# Changing the interface of a minibinder against a Thiotrichales toxin

The target is a toxin from Thiotrichales, or possibly one domain of it: MPQYSLSPLALEDIKDIWRYGAATWGLVKTEQYGEKLLDAFDFLAENPNAGQPIDHIRVGYKRHSVGSHLIFYRLGMFACVEVIRILHQSMDSERHLQDR

The starting binder has 90 residues: DIEELKKILEELKASSKTIKESFEKLAKILNEILEAFRKQIEEDGGDESLKKQLERMEEKWGSRMKKQKKNQREIEKVIEELEELLEELE

Here is the predicted structure of the unmutated complex.
Amino acid sequence: MPQYSLSPLALEDIKDIWRYGAATWGLVKTEQYGEKLLDAFDFLAENPNAGQPIDHIRVGYKRHSVGSHLIFYRLGMFACVEVIRILHQSMDSERHLQDR
Amino acid sequence: DIEELKKILEELKASSKTIKESFEKLAKILNEILEAFRKQIEEDGGDESLKKQLERMEEKWGSRMKKQKKNQREIEKVIEELEELLEELE
Repeated sequence: MPQYSLSPLALEDIKDIWRYGAATWGLVKTEQYGEKLLDAFDFLAENPNAGQPIDHIRVGYKRHSVGSHLIFYRLGMFACVEVIRILHQSMDSERHLQDR
Repeated sequence: DIEELKKILEELKASSKTIKESFEKLAKILNEILEAFRKQIEEDGGDESLKKQLERMEEKWGSRMKKQKKNQREIEKVIEELEELLEELE
């Protein structure tokens, strides 16, 4: 059964993306972008090895690109996809993954 | 091995709980977004295009909630079956 979970920081990242998008693009475009994020979580749950391994930054982590963001995740128990962070592609991932 | 099965069961229960709680928190965020959309429609005098988008959002979210609940029930059924097997072996 394909499943995923979101860390507390990933949940805050989602809120931040929506707030920024609503202020910048308006609610309509922000919702369309948010649906891409939700679809990507579903996709990763069904295809947990699809992401690029990033062991040089954090052992066991993978990343998956969606729009202008990178989903950083790892595989947990029973192949559950654990989403750790969702960071804009311009961000320094080494620095921001240190928080988790 | 009974002890290994007990360990697997405890890990499965913990994973199931984490997934459920994570989804509940995501649901709260999405409901807040839906409420913001409803407020925007009211302030814009009931824009028909925004109403249609809200309906689509509610349908897609409803579908995700049904799928998550189904997946959760399937995991809980596996947990129950493992608990029954443990009782038979003990």

The site spans strands, loops and helices. Binder helix 1 runs from target M77 and F78, past the Q3 to L6 strand, onto a helical surface bearing L11, W18, L27 and L38. Helix 2 returns along the target's acidic E31, E35, D39, D42 and E46 to its N-terminus.

All structures and shifts in binding here are computed rather than measured. Each design is compared with the parent sequence it comes from, the best so far.

## L26Q/I33F/Q40V/R64V

The predicted verdict on L26Q/I33F/Q40V/R64V is greatly reduced binding. In the parent, L26 rests against target L6 and L38, and R64 pairs with target E35, D39 and D42. The variant cannot be placed reliably, so its contacts are unknown. Losing both a hydrophobic side chain and a complementary charge is a plausible cause.

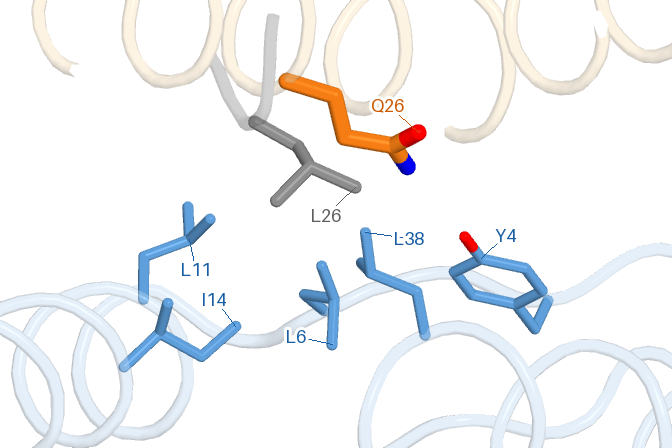
L26Q, overlaid on the parent's pose, near target L6 and L38, with the old side chain gray, the new one orange and target residues blue. The close-ups each come from a single predicted structure, whose polar contacts are dashed; some don't hold up in repeat predictions, and the text doesn't count them.

## S15E/I19Y/K25W/I75L

Where S15E/I19Y/K25W/I75L is made, predicted affinity slips. Binder residue 15 leaves target F78 to hydrogen-bond with the M77 backbone, and residue 19 trades target C80 for Y4. W25 still meets target L11, but L75 only grazes the N-terminus, and binder L30 loses target W18 and L38. The lost packing may outweigh the new bond.

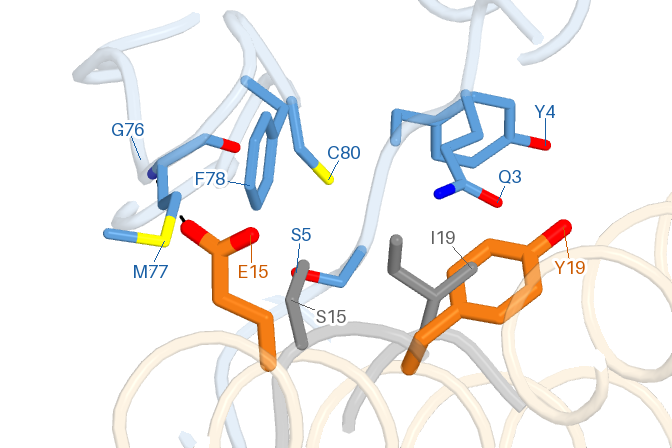
I19Y and S15E near target Q3, Y4, M77 and F78.

## L26V/L30M

In the L26V/L30M variant, the binder's modelled hold is much weaker. V26 scarcely reaches target L6 and L38, which leucine sat against, while M30 keeps target W18 but exchanges L38 for E31. Both replacements are hydrophobic, so reach and shape probably matter here too.

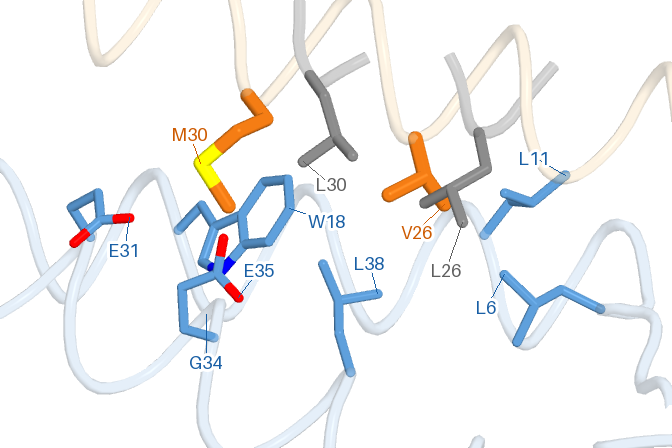
L26V and L30M among target L6, W18, E31 and L38.

## I8V/M57H/Q72Y/I75L

Judged against the parent sequence, I8V/M57H/Q72Y/I75L has a predicted hold neither firmer nor looser. H57 keeps methionine's contact with target E31 and adds hydrogen bonds to E31 and E35. V8 and Y72 remain marginal, and L75 retains target M1 but loses Q3. The new bonds may do little more than replace bonds to water.

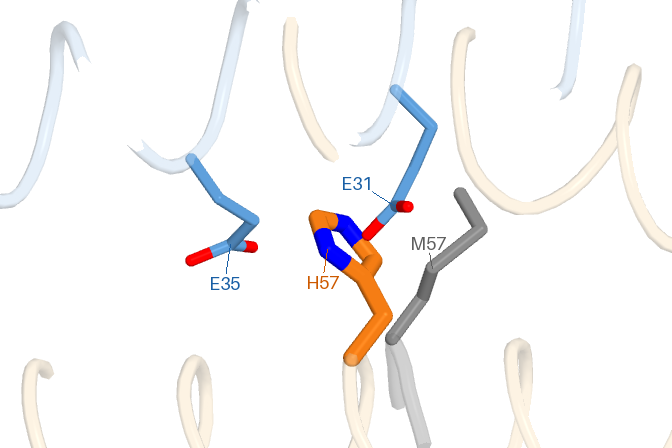
M57H beside target E31 and E35.

## I8L/L12T

The computed verdict on I8L/L12T is essentially unchanged binding. Binder residue 8 only brushes the target before and after, and T12 lies against target F78 as leucine did. This edge seems to accept a smaller, more polar side chain.

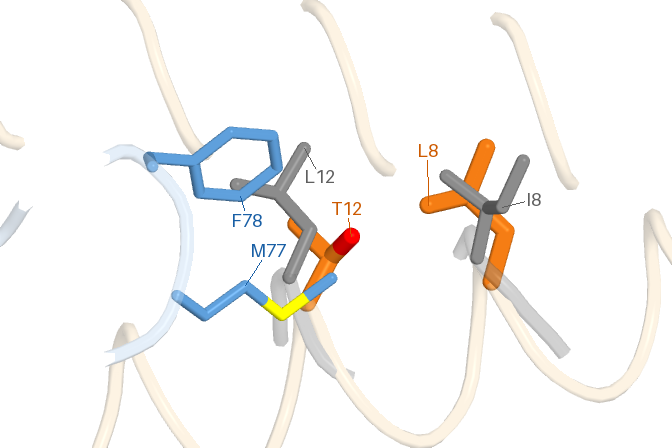
L12T and I8L beside target M77 and F78.

## E11Y/I19L/L26Y/E74Y

With E11Y/I19L/L26Y/E74Y, predicted affinity falls sharply. No dependable pose emerges, leaving no new contacts to compare. Tyrosine may be too bulky for the place binder L26 occupies between target L6 and L38, though the other changes could contribute.

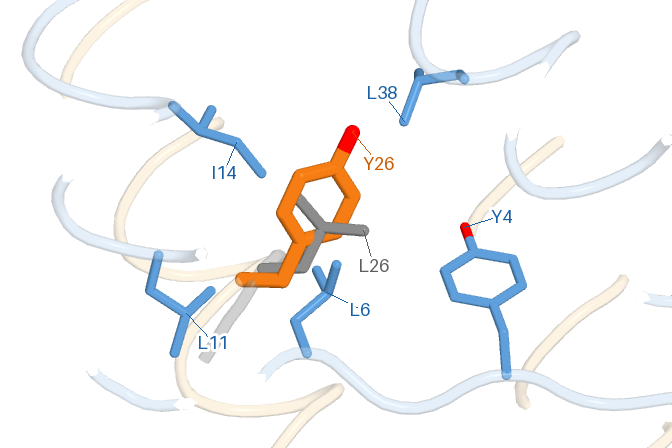
L26Y with target Y4, L6, I14 and L38.

## I19Y/I29H/F37K/E74Q

The I19Y/I29H/F37K/E74Q variant is expected to hold the target much more weakly. Y19 again swaps target C80 for Y4, H29 loses target L11, and K37 keeps target L27 but loses E31, despite their opposite charges. Q74 stays on target M1. Binder L26 and L30 both leave target L38, suggesting a broad loss of hydrophobic packing.

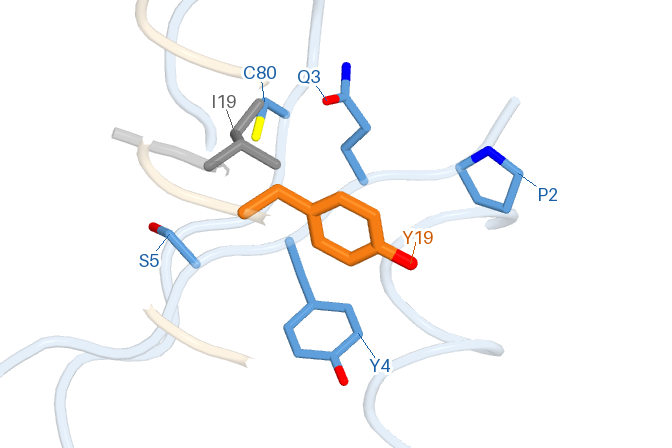
I19Y near target Q3, Y4 and C80.

## I19V/S22N/F37Q/V78H

Beside the parent sequence, I19V/S22N/F37Q/V78H has a far looser modelled hold. N22 preserves serine's hydrogen bond to the target L6 backbone, Q37 gains one to target E31, and binder residue 78 still has no lasting partner. However, V19 loses target C80, and binder L26 and Q40 lose target L38 and L27, respectively. Polar contacts apparently fail to make up for this packing.

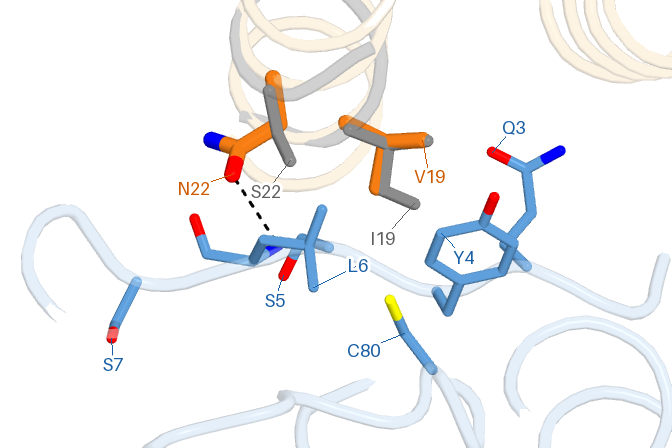
S22N and I19V near target Q3, S5, L6 and C80.

## E11D/S15V/Q53S/N71I

For E11D/S15V/Q53S/N71I, the predicted verdict is improved binding. D11 stays on target M77 and F78, and V15 offers the F78 ring a more hydrophobic surface than serine did. S53 gives up a hydrogen bond to the target V28 backbone, while binder L50 gains target L27 and R56 pairs with target E31. I71 remains peripheral. Valine or the helix 2 rearrangement could be responsible, but neither is isolated. This becomes the parent sequence.

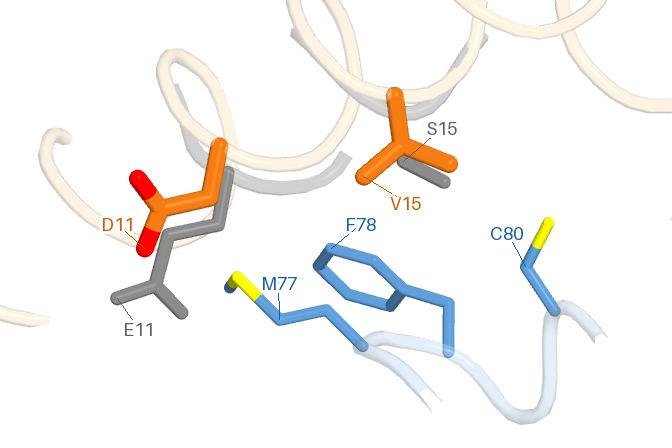
E11D and S15V beside target M77, F78 and C80.

## I8V/S22N/F37K/R56L

Where I8V/S22N/F37K/R56L is introduced, computed affinity drops. V8 keeps target F78, and N22 keeps the bond to target L6 while leaving S5. Target E31 loses both the packing of binder F37 and the salt bridge from R56. Lysine replaces neither, which may account for part of the decline.

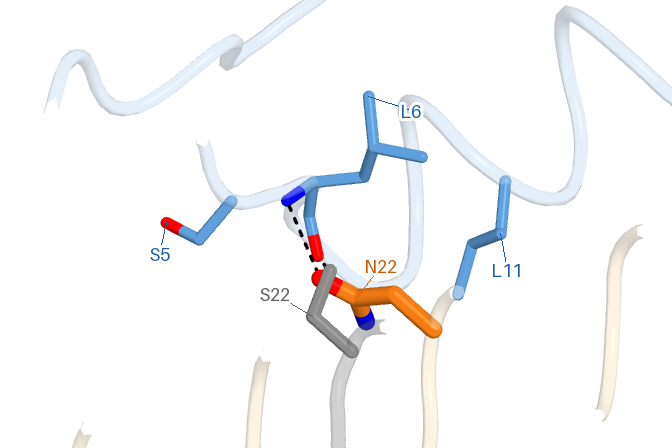
S22N with target S5, L6 and L11.

## F37V/K60R

In the F37V/K60R variant, the predicted hold is about the same. V37 retains target L27 but not E31. R60 adds a salt bridge to target E35 as binder R56 loses its own to E31. An aromatic ring at binder position 37 seems dispensable.

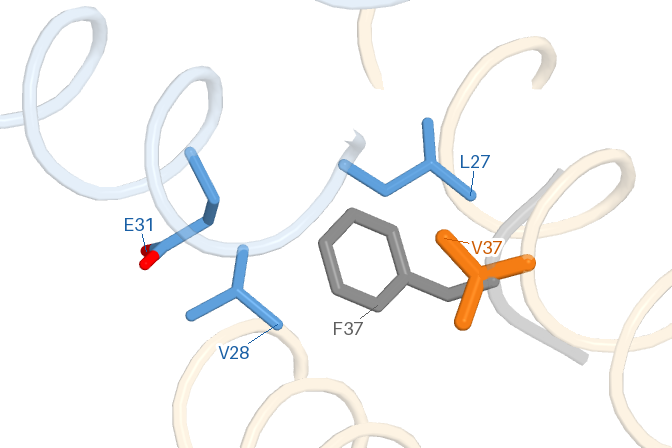
F37V near target L27, V28 and E31.

## L26I/L30I/I33V/A36M

Relative to the parent sequence, L26I/L30I/I33V/A36M is modelled to hold about as firmly. I26 keeps target L6, though neither it nor I30 now sits closely against L38. V33 stays on target W18, and M36 reaches W18 and L27, where alanine only skimmed L27. That gain may compensate; evidently, loosening the L38 contacts does not always bring a net loss.

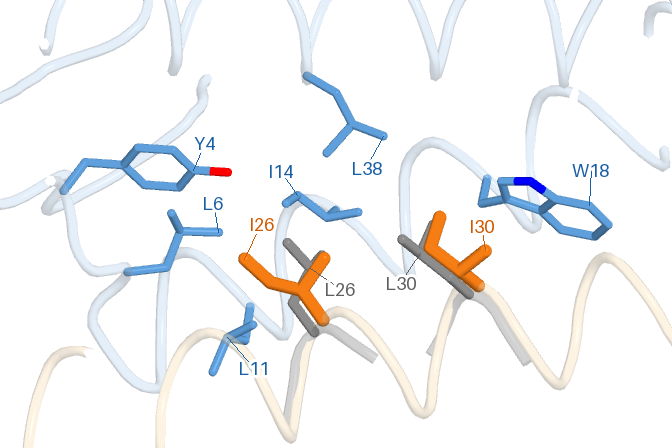
L26I and L30I among target L6, W18 and L38.

## L30I/L50Y

The verdict on L30I/L50Y is little change in predicted binding. I30 again draws back from target L38, while Y50 covers target L27 and V28 as leucine did. The larger ring finds no new partner, which may be why it brings no evident benefit.

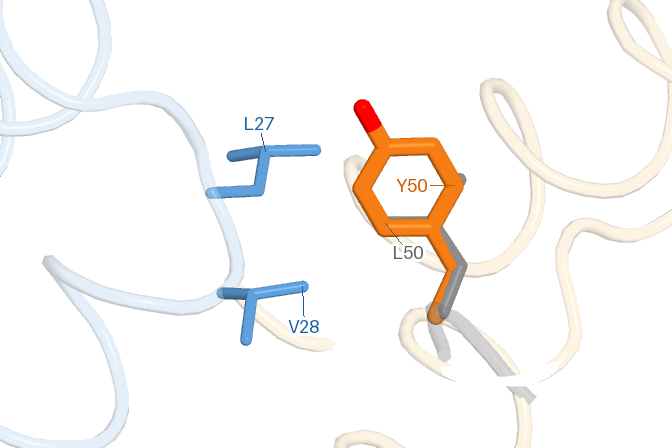
L50Y beside target L27 and V28.

## I33A/F37V

Where I33A/F37V is made, predicted affinity climbs. A33 largely withdraws from target W18, and V37 keeps L27 while releasing E31. Binder S22, L26 and L34 gain packing against target L6, I14 and E31, respectively, although some helix 2 contacts go. Smaller side chains may let helix 1 settle closer. F37V was neutral alongside K60R, which points toward I33A or the combination without proving it. Both changes enter the parent sequence.

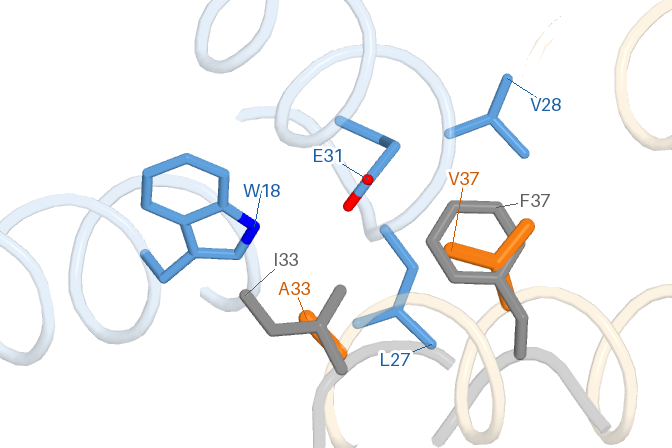
F37V and I33A near target W18, L27 and E31.

## D11N/L26E

In the D11N/L26E variant, the computed hold is far weaker. N11 retains target M77 and F78. E26 keeps target L6 and hydrogen-bonds to Y4, but abandons I14 and L38. The likeliest cost is putting a carboxylate in a hydrophobic pocket, where a hydrogen bond seldom repays the loss of hydration.

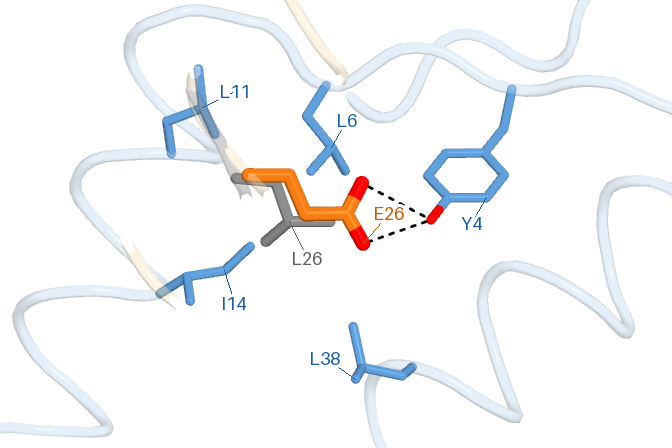
L26E among target Y4, L6, I14 and L38.

## L26M/V37A

Judged against the parent sequence, L26M/V37A has much the same predicted hold. Flexible, nonpolar M26 preserves leucine's contacts with target L6, I14 and L38 and extends to Y4 and F41. A37 still meets target L27, though binder A36 no longer does. The wider reach brings no net gain in this pairing.

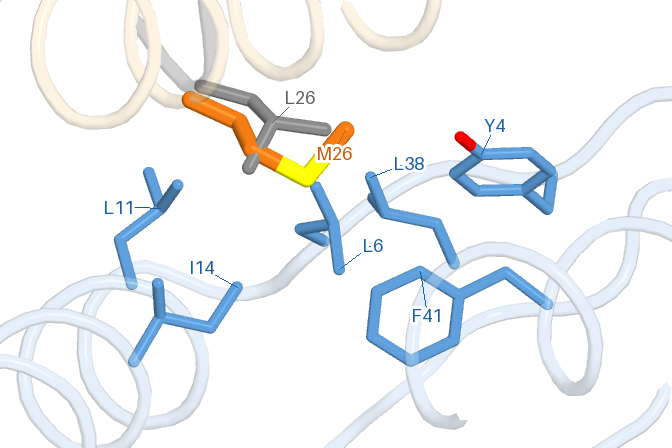
M26, from the L26M change, among target Y4, L6, I14, L38 and F41.

## I29W/M57T/I71M/E74I

The modelled verdict on I29W/M57T/I71M/E74I is reduced binding. W29 spreads from target K15 onto I14 and W18, and M71 adds target Q3. T57 loses target Q32, and I74 all but leaves target M1. Binder S22, L26 and L30 also lose packing, so tryptophan may be propping helix 1 away from the surface.

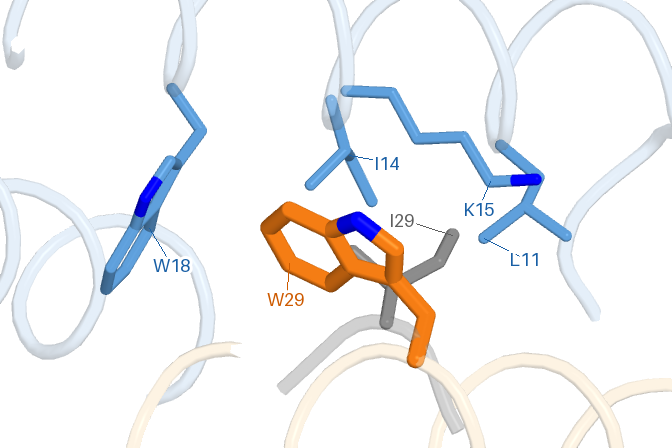
I29W beside target I14, K15 and W18.

## F23A/I29A/A33Y/M57L

With F23A/I29A/A33Y/M57L, expected affinity falls steeply. Y33 reaches well beyond alanine, lying against target W18, L27, T30 and E31 and bonding to the L27 backbone. A29 adds target W18, L57 trades target Q32 for E35, and A23 loses a faint contact with target Y4. Binder S22, L26 and L30 again lose packing. Bulk at position 33 may unseat the helix, though removing F23 could also weaken the binder's fold.

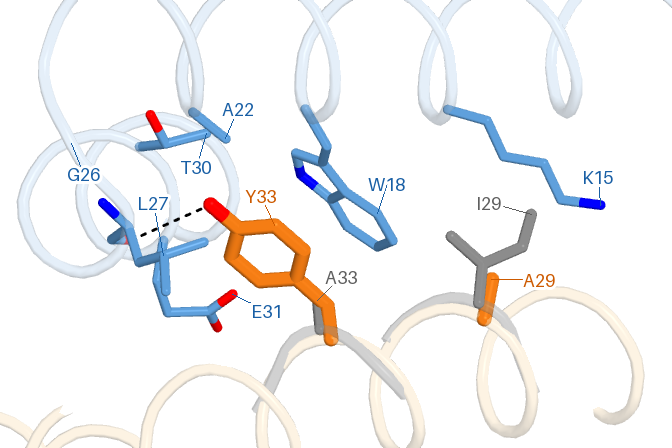
A33Y and I29A near target K15, W18, L27 and E31.

## I8T/I19V

In the I8T/I19V variant, the predicted hold is essentially unchanged. T8 remains against target F78. V19 keeps target Q3 but loses C80, which binder V15 picks up, perhaps covering for the shorter side chain.

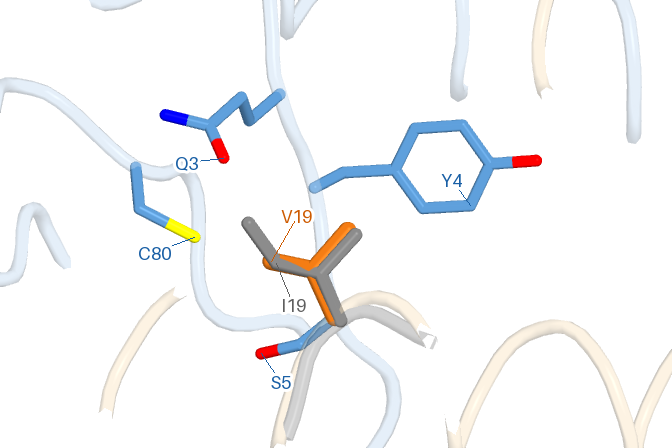
I19V near target Q3 and C80.

## E11D/S15V/I33A/F37V/Q53S/N71I

The best design overall combines E11D/S15V/Q53S/N71I with I33A/F37V. Its interface is modelled confidently, and it is predicted to bind better than the start.

Its sequence is: DIEELKKILEDLKAVSKTIKESFEKLAKILNEALEAVRKQIEEDGGDESLKKSLERMEEKWGSRMKKQKKIQREIEKVIEELEELLEELE

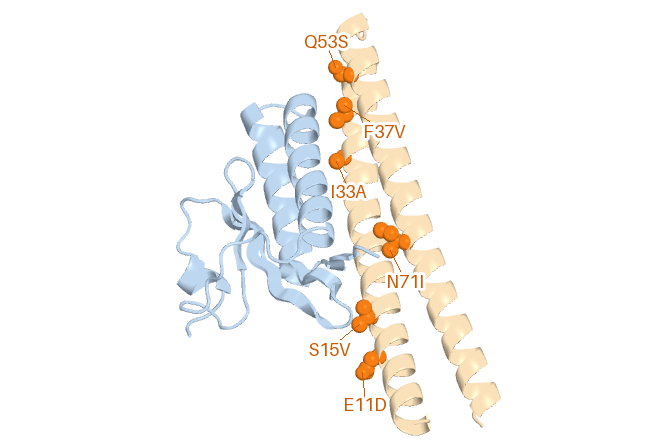
The final complex, with the target pale blue, the binder pale orange and side chains that differ from the start as orange spheres.

Because the changes come in groups, preferences at single positions are inferences. Most clearly, the predictions favor a medium-sized hydrophobic side chain at binder position 26, facing target L6, I14 and L38. Leucine is retained, and designs with methionine or isoleucine keep pace, while those with valine, tyrosine, glutamine or glutamate fare far worse. On either side, binder S22 bonds to the target L6 backbone and L30 covers target W18 and L38.

Near target F78 and C80, the favored binder has valine at 15 and isoleucine or valine at 19, with more freedom at 8 and 12. Near target W18 and L27, it has small nonpolar residues at 33 and 37. On helix 2, basic R56, K60, R64 and K67 meet the target's acidic E35, D39, D42 and E46.

The predictions lean against tyrosine at binder position 19, asparagine at 22, aromatic rings at 29 or 33, and lysine or glutamine at 37. They favor side chains that let helix 1 sit closely along its length over those that gain contacts at their neighbors' expense.